Substitutions in a nanobody against a Kocuria polyketide cyclase

The target was a polyketide cyclase from Kocuria.

Target sequence: MTAQPTGRLDPAGHLVLSRTLPAPLEELWAAVTDPGRLGRWYGTWSGDPSSGRVGVLMTAEGADRPEPVLLRRCAPPRHLAVTLGTTADAWRVDLDLEDGDGTTVVRLTHRYPAAGDLDSVGPGWEYYLDRMVAAESGRDPDELDFARDYHPAMAQYYRALADELHARG

Starting nanobody, numbered sequentially along the chain: QVQLQESGGGLVQAGGSLRLSCAASGTIDDINATGWYRQAPGKERELVAGISFIGRRNYADSVKSRFTISRDNAKNTVYLQMNSLKPEDTAVYYCAARDYGERRPSYWGQGTQVTVSS

The predicted pose of the binder on its target:
């Protein structure tokens, strides 16, 4: 039951996390884009995607109102690029799905994270991606315990990534 | 179990800046989200800025682009950088924290006064 950190920095300084699931590409695309499916592990979305903007309710974080999500690009069934929020410090996040031999890799890229945020951002994405894996494997995502297994448990790993990012200059 | 202590308030001229700090003590590993609220005389307390447990920021419309919330987990401290202050920002500012999964703050600081003169 002990989660292990998986995030890494790419050459451009983005935080990248991946999960490999034994499921078809279209099933994982639905897990990321269907309101009911996304709501099992991340948050329920509503609104009209053709407007370029939806609202996502983050119930696992105790949110009581939807947060705006801007849709930068959607290329089914492989690529979704979003901005989580509307302020200058809003997060830019890409999801990419790739076929493997009987599996699908879901890759999350958090673009240009602030180094000082990594010790919270990293464990947060580990948690939500593990919730996705649980939901898509028939397990209960709410059995995951953020405080026990993610933060502060993974904070030292992500502070090391923050030091590396800072050193790149 | 968590105690919050604000500092950094004071009197400032319109257009100026202040930086508020909120030091947390006690069982801080149980805190998921922190935020700043404010209350002007005769008004309801309102959320100004928050950081979720994964670090995502949110802001009231009235302060977007002028205020910035940040957190230093190593120091158990949350900051509110307030720029381009207006007389309408005059209020007592409170630091607040939520337990994991809670929708409303369980812990409140005593508050620090911010007064913006014209």
């Amino acid at each position: 039951m002990t989660a292990q950190p998986t995030g890494r920095l790419d050459p451009a300084g983005h935080l990248v996390l991946s999960r490999t699931l034994p499921a078809p590409l279209e099933e994982l695309w639905a897990a990321v884009t269907d309101p009911g499916r996304l709501g099992r592990w991340y948050g329920t979305w509503s609104g009209d995607p053709s407007s370029g903007r939806v609202g996502v309710l983050m119930t696992a974080e105790g949110a009581d109102r939807p947060e705006p999500v801007l849709l930068r690009r959607c290329a089914p069934p492989r690529h979704l690029a979003v901005t989580l929020g509307t302020t200058a410090d809003a997060w830019r996040v890409d999801l990419d799905l790739e076929d493997g031999d009987g599996t699908t890799v879901v890759r999350l890229t958090h673009r240009y994270p602030a180094a000082g945020d990594l010790d919270s951002v990293g464990p947060g994405w580990e948690y939500y991606l593990d919730r996705m894996v649980a939901a898509e494997s028939g397990r209960d995502p709410d059995e995951l315990d953020f405080a026990r297994d993610y933060h502060p448990a993974m904070a030292q790993y992500y502070r090391a990534l923050a030091d590396e990012l800072h050193a790149r200059g | 179990q968590v105690q919050l202590q604000e500092s950094g308030g004071g009197l400032v001229q319109a257009g100026g800046s202040l930086r508020l700090s909120c030091a947390a003590s006690g069982t801080i590993d149980d805190i998921n989200a922190t935020g700043w609220y404010r209350q002007a005389p005769g008004k309801e307390r309102e959320l100004v800025a928050g950081i979720s447990f994964i670090g995502r920021r949110n802001y009231a419309d009235s302060v977007k682009s002028r205020f910035t919330i940040s957190r230093d987990n190593a120091k158990n401290t949350v900051y509110l950088q307030m720029n381009s202050l207006k007389p309408e920002d005059t209020a007592v500012y409170y630091c607040a924290a939520r337990d994991y999964g809670e929708r409303r703050p369980s812990y409140w600081g005593q508050g620090t006064q911010v007064t913006v003169s014209s």

All structures here were modelled, and every effect on binding is a prediction drawn from them, not a measurement.

After R56L, the binder was predicted to hold the target far more loosely than the starting design, the first reference. Binder Arg56, in CDR2, had formed a salt bridge with target Glu61 and lain against target Trp91. Leucine offered a hydrophobic surface but no charge, and the design found no reliable placement, suggesting that the ion pair mattered. Arg56 stayed.

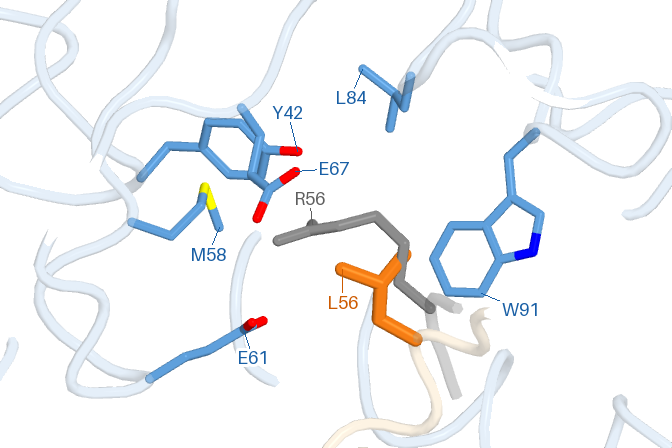
R56L, with the old side chain in gray, the new one in orange, and target residues including Glu61, Glu67 and Trp91 in blue. Here and below, any dashes link polar atoms that lie close in one sampled model; some don't hold up in repeat predictions, and the text doesn't count them.

The model suggested that I54M+R103T raised affinity. In CDR2, Met54 kept the isoleucine's contacts with target Trp91, Gly124 and Tyr128, exchanged Glu61 for Trp125, and added a backbone-to-backbone hydrogen bond with target Val121. Binder Tyr59 lost its packing against target Asp89. CDR3 position 103 only grazed target Gly62 and Asp64 before and after, so a better fit of the flexible methionine among the aromatic rings seemed the likelier cause, though neither substitution was tested alone. This design became the reference.

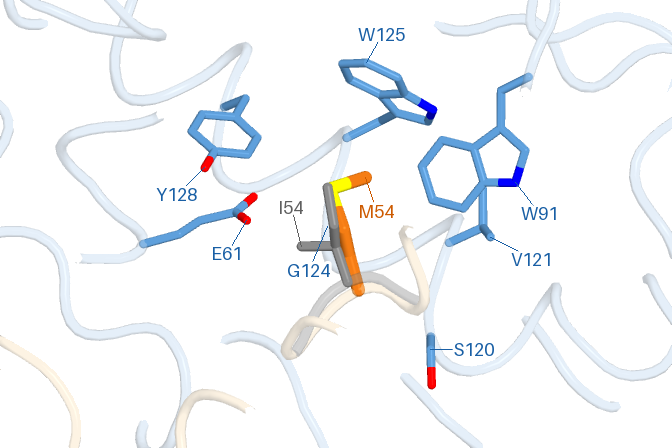
I54M beside target Trp91, Val121, Gly124, Trp125 and Tyr128.

For M54A+N58H, computed affinity was lower than that of the reference. Ala54 scarcely reached the target patch that methionine had covered, while His58, also in CDR2, settled against target Glu67, which asparagine had only brushed. Binder Tyr59 regained its packing with target Asp89, and binder Tyr100 gained a hydrogen bond to target Tyr127. The lost nonpolar contact probably outweighed these gains, and the pair was dropped.

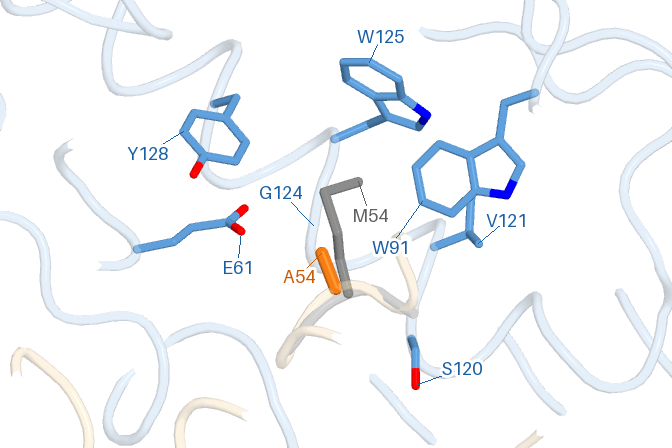
M54A with target Trp91, Gly124, Trp125 and Tyr128.

The G55I design was expected to associate with the target far less readily than the reference. Gly55 of CDR2 had made only marginal contact with target Trp91 and Ser120, yet isoleucine left no convincing bound arrangement. The loop may need glycine's backbone freedom, or may lack room for a side chain. Glycine was retained.

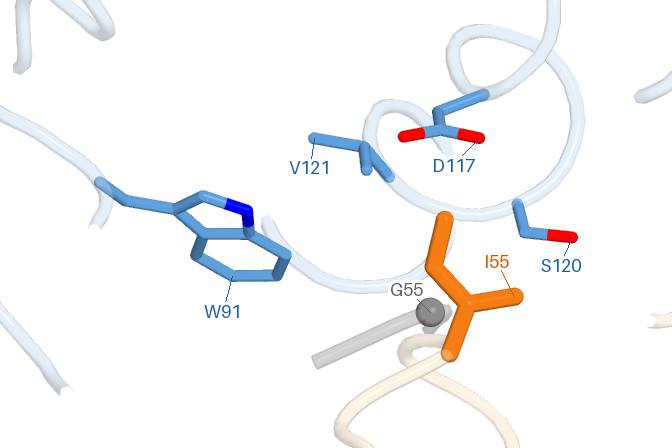
G55I near target Trp91, Asp117, Ser120 and Val121.

In the modelled complex, S52G+R57K reduced affinity greatly and was not kept. Within CDR2, Gly52 gave up serine's contact with target Glu61. Arg57 had formed salt bridges with target Asp89 and Asp117, whereas lysine hardly reached Asp89. Binder Tyr59 and Lys64 also lost contacts with the target loop carrying Thr86, Thr87 and Asp89, although binder Met54 gained one with target Val121. Lysine's single amine may be unable to span two carboxylates as arginine's broad guanidinium did, but Gly52 could have shared the blame.

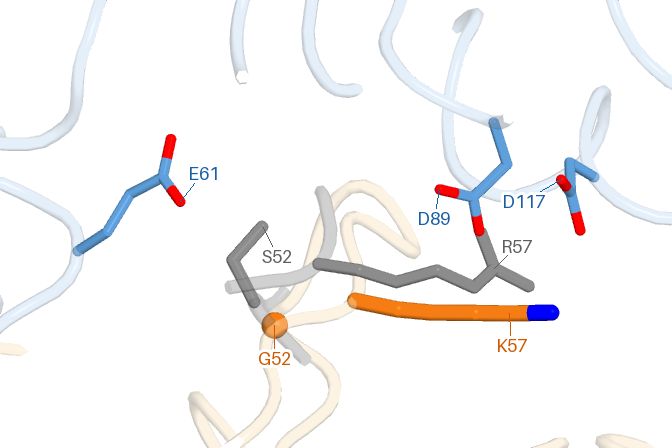
S52G+R57K with target Glu61, Asp89 and Asp117.

After F53W+G55N, the predicted hold on the target was far looser, and the reference stood. Phe53 of CDR2 had nestled against target Glu61, Tyr127, Tyr128 and Phe146. The new design could not be placed with confidence, so its contacts gave no explanation. Either the larger ring or the loss of Gly55 could have been responsible.

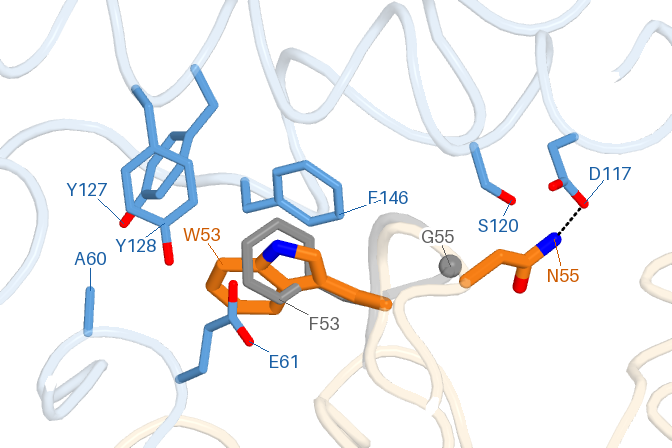
F53W+G55N with target Glu61, Ser120, Tyr127, Tyr128 and Phe146.

The model indicated that R56K+R57W left affinity far lower than before, with no dependable binding geometry. In the reference, binder Arg56 paired with target Glu61 and Glu67, and binder Arg57 with target Asp89 and Asp117. Shortening one cation and replacing the other with a bulky neutral ring presumably suited this acidic surface poorly. Both arginines stayed.

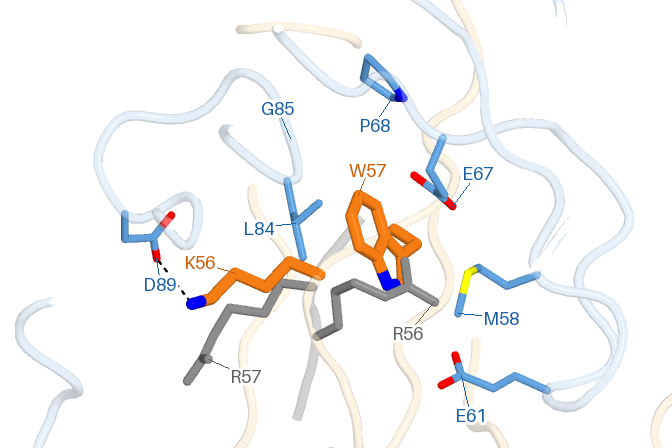
R56K+R57W with target Met58, Glu61, Glu67, Leu84 and Asp89.

For M54Y+R56H, predicted affinity fell far below the reference, and the pair was discarded. No trustworthy complex emerged. Rigid tyrosine may not have fitted where methionine lay against target Trp91 and Gly124, and histidine, short and mostly neutral, was unlikely to replace the salt bridges of binder Arg56. The two effects could not be separated.

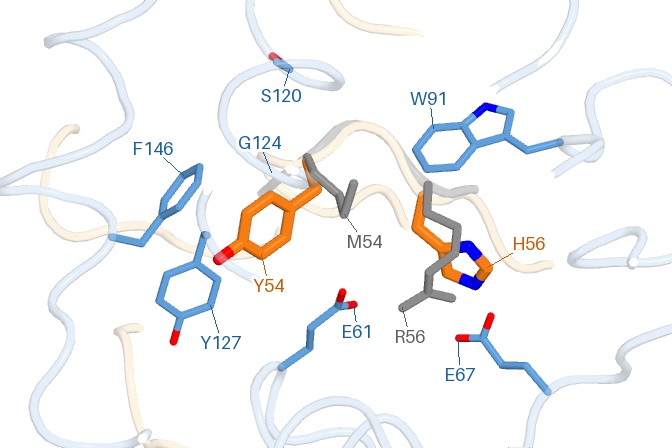
M54Y+R56H laid onto the earlier design's pose, with target Glu61, Glu67, Trp91 and Gly124.

The G55R design was computed to associate far less readily than the reference and was set aside. Although target Asp117 and Asp119 lay nearby, the added positive charge produced no well-defined complex. That arginine fared like isoleucine pointed to a constraint of space or backbone shape at this CDR2 position.

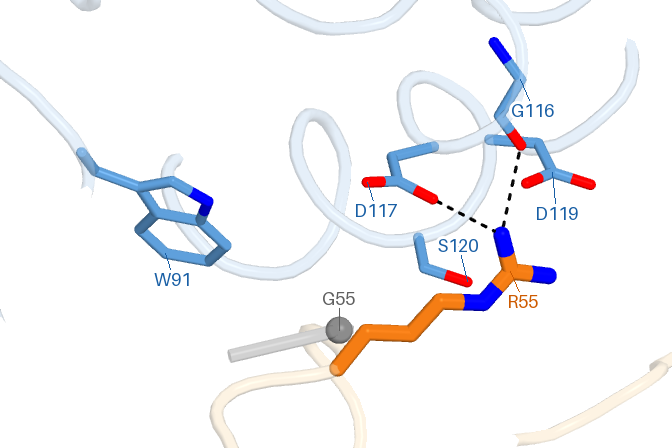
G55R near target Trp91, Asp117, Asp119 and Ser120.

In the modelled complex, Y100W enhanced affinity greatly. In CDR3, Tyr100 had rested on target Phe146, while tryptophan covered both Phe146 and Tyr127. The broader indole probably buried more of this aromatic patch. Binder Arg56 also picked up contact with target Met58. This design became the reference.

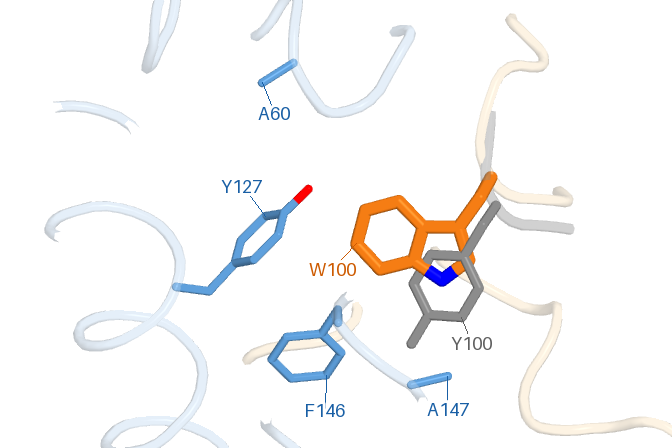
Y100W with target Ala60, Tyr127, Phe146 and Ala147.

After F53I, the binder was expected to grip the target far more weakly than the reference did. Isoleucine kept contact with target Phe146 and made a backbone hydrogen bond to target Ser120, but lost the packing against Glu61, Tyr127 and Tyr128. Hydrophobicity alone seemed insufficient without the reach and flat face of the phenyl ring. Phe53 stayed.

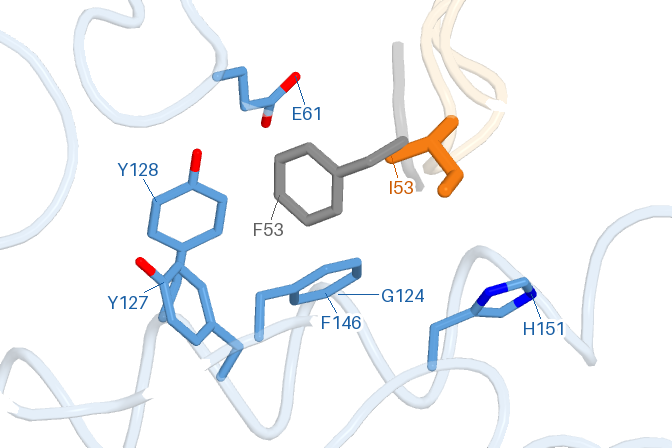
F53I with target Glu61, Tyr127, Tyr128 and Phe146.

The model suggested that S52N+Y59G lowered affinity, so neither was carried forward. Asn52 hydrogen-bonded to target Glu61, which serine only skimmed in this reference. Gly59, however, lacked the CDR2 tyrosine's packing against target Thr87 and Asp89 and its hydrogen bond to Asp89, and binder Arg57 lost its hold on Asp89 too. Those losses likely exceeded the value of the new bond.

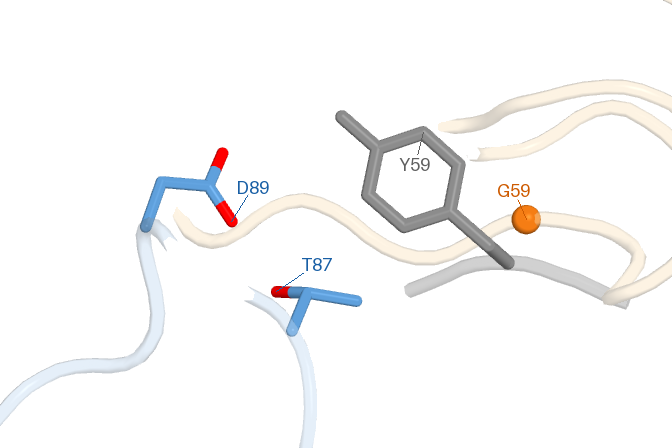
Y59G beside target Thr87 and Asp89.

For R57S, computed affinity was far lower, and the reference was unchanged. Serine made neither salt bridge to target Asp89 or Asp117. The losses spread to the hydrogen bonds from binder Met54 to target Val121 and from binder Tyr59 to target Asp89, and to the contact of binder Lys64 with target Thr87. Arg57 thus appeared to steady its neighbours as well as supply charge.

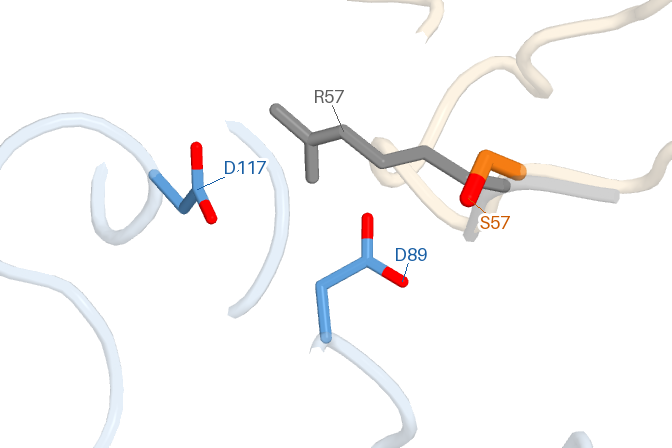
R57S with target Asp89 and Asp117.

The N32V design was predicted to associate more readily than the reference, and replaced it. In CDR1, Asn32 had hydrogen-bonded to the backbone of target Glu61, and valine instead leaned against that residue. A small nonpolar group may have been cheaper to bury than an amide, which must shed water. Binder framework Lys64 also came near the like-charged target Arg53, which would not explain the gain.

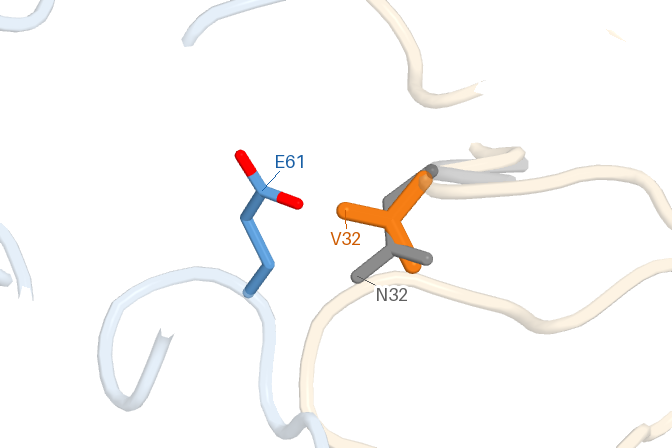
N32V beside target Glu61.

In the modelled complex, R98P reduced affinity sharply and was rejected. Arg98 of CDR3 had donated a hydrogen bond to the backbone of target Glu61, whereas proline made no lasting contact. Binder Val32 came away from Glu61, and binder Phe53 from target Tyr127 and Tyr128. New contacts from binder Asp30, Arg56 and Trp100 to target Arg159, Glu67 and Ala60, respectively, did not compensate. Proline may have reshaped the loop and shifted the binder.

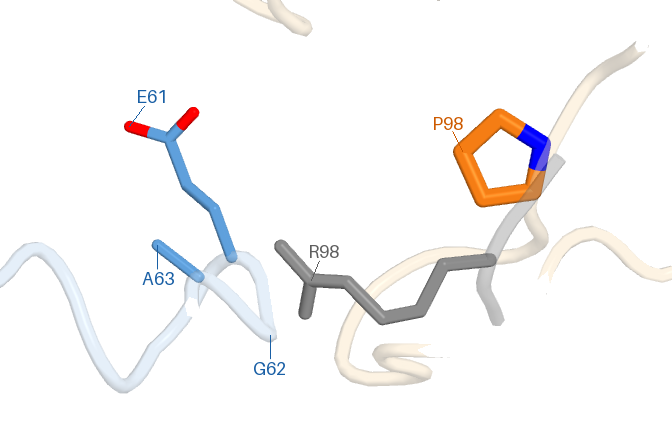
R98P with target Glu61, Gly62 and Ala63.

After D30L+Y59W, the binder was predicted to hold on far more loosely, and the pair was dropped. CDR1 position 30 had no persistent target contact with either residue. Trp59 still lay against target Thr87 but lost tyrosine's packing and hydrogen bond with Asp89. Binder Arg57 also lost packing with Asp89, and binder Lys64 its hydrogen bond to target Thr86. Disruption along this target loop was a plausible cause, though an indirect effect of Leu30 was not excluded.

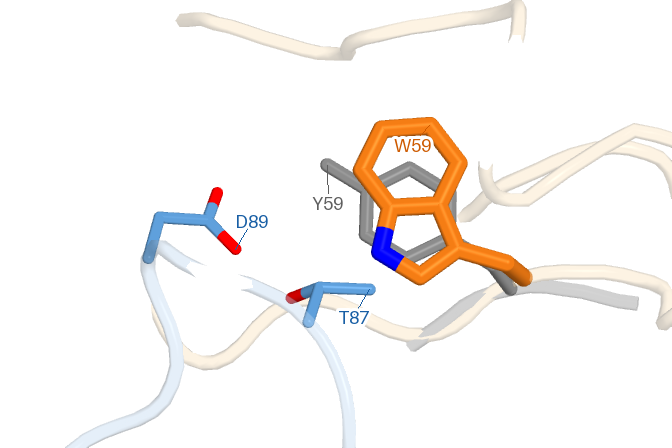
Y59W beside target Thr87 and Asp89.

The best design overall carried N32V+I54M+Y100W+R103T. It had a confidently modelled interface and was predicted to bind far better than the start.

Final sequence: QVQLQESGGGLVQAGGSLRLSCAASGTIDDIVATGWYRQAPGKERELVAGISFMGRRNYADSVKSRFTISRDNAKNTVYLQMNSLKPEDTAVYYCAARDWGETRPSYWGQGTQVTVSS

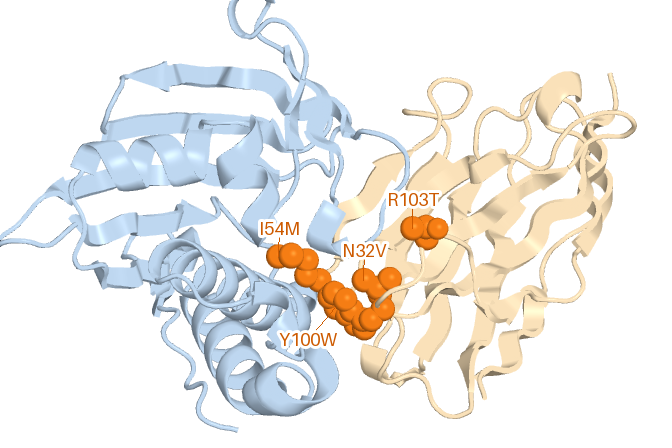
The whole final complex, with the target in pale blue, the binder in pale orange, and side chains that differ from the start as orange spheres.

The predictions favored a binder whose CDR2 matched both the acidic and the aromatic parts of this target. For the acidic parts, that meant Arg56 facing target Glu61 and Glu67, Arg57 bridging target Asp89 and Asp117, and Tyr59 hydrogen-bonding to Asp89. For the aromatic parts, it meant Phe53 and CDR3 Trp100 against target Tyr127 and Phe146, and probably a flexible Met54 among target Trp91, Trp125 and Tyr128. Around target Glu61, the models preferred a small nonpolar Val32 and a hydrogen-bonding Arg98 on the binder. They disfavored every replacement tried for Gly55, Arg56 or Arg57, as well as isoleucine at 53, proline at 98, and the paired substitutions that removed Tyr59.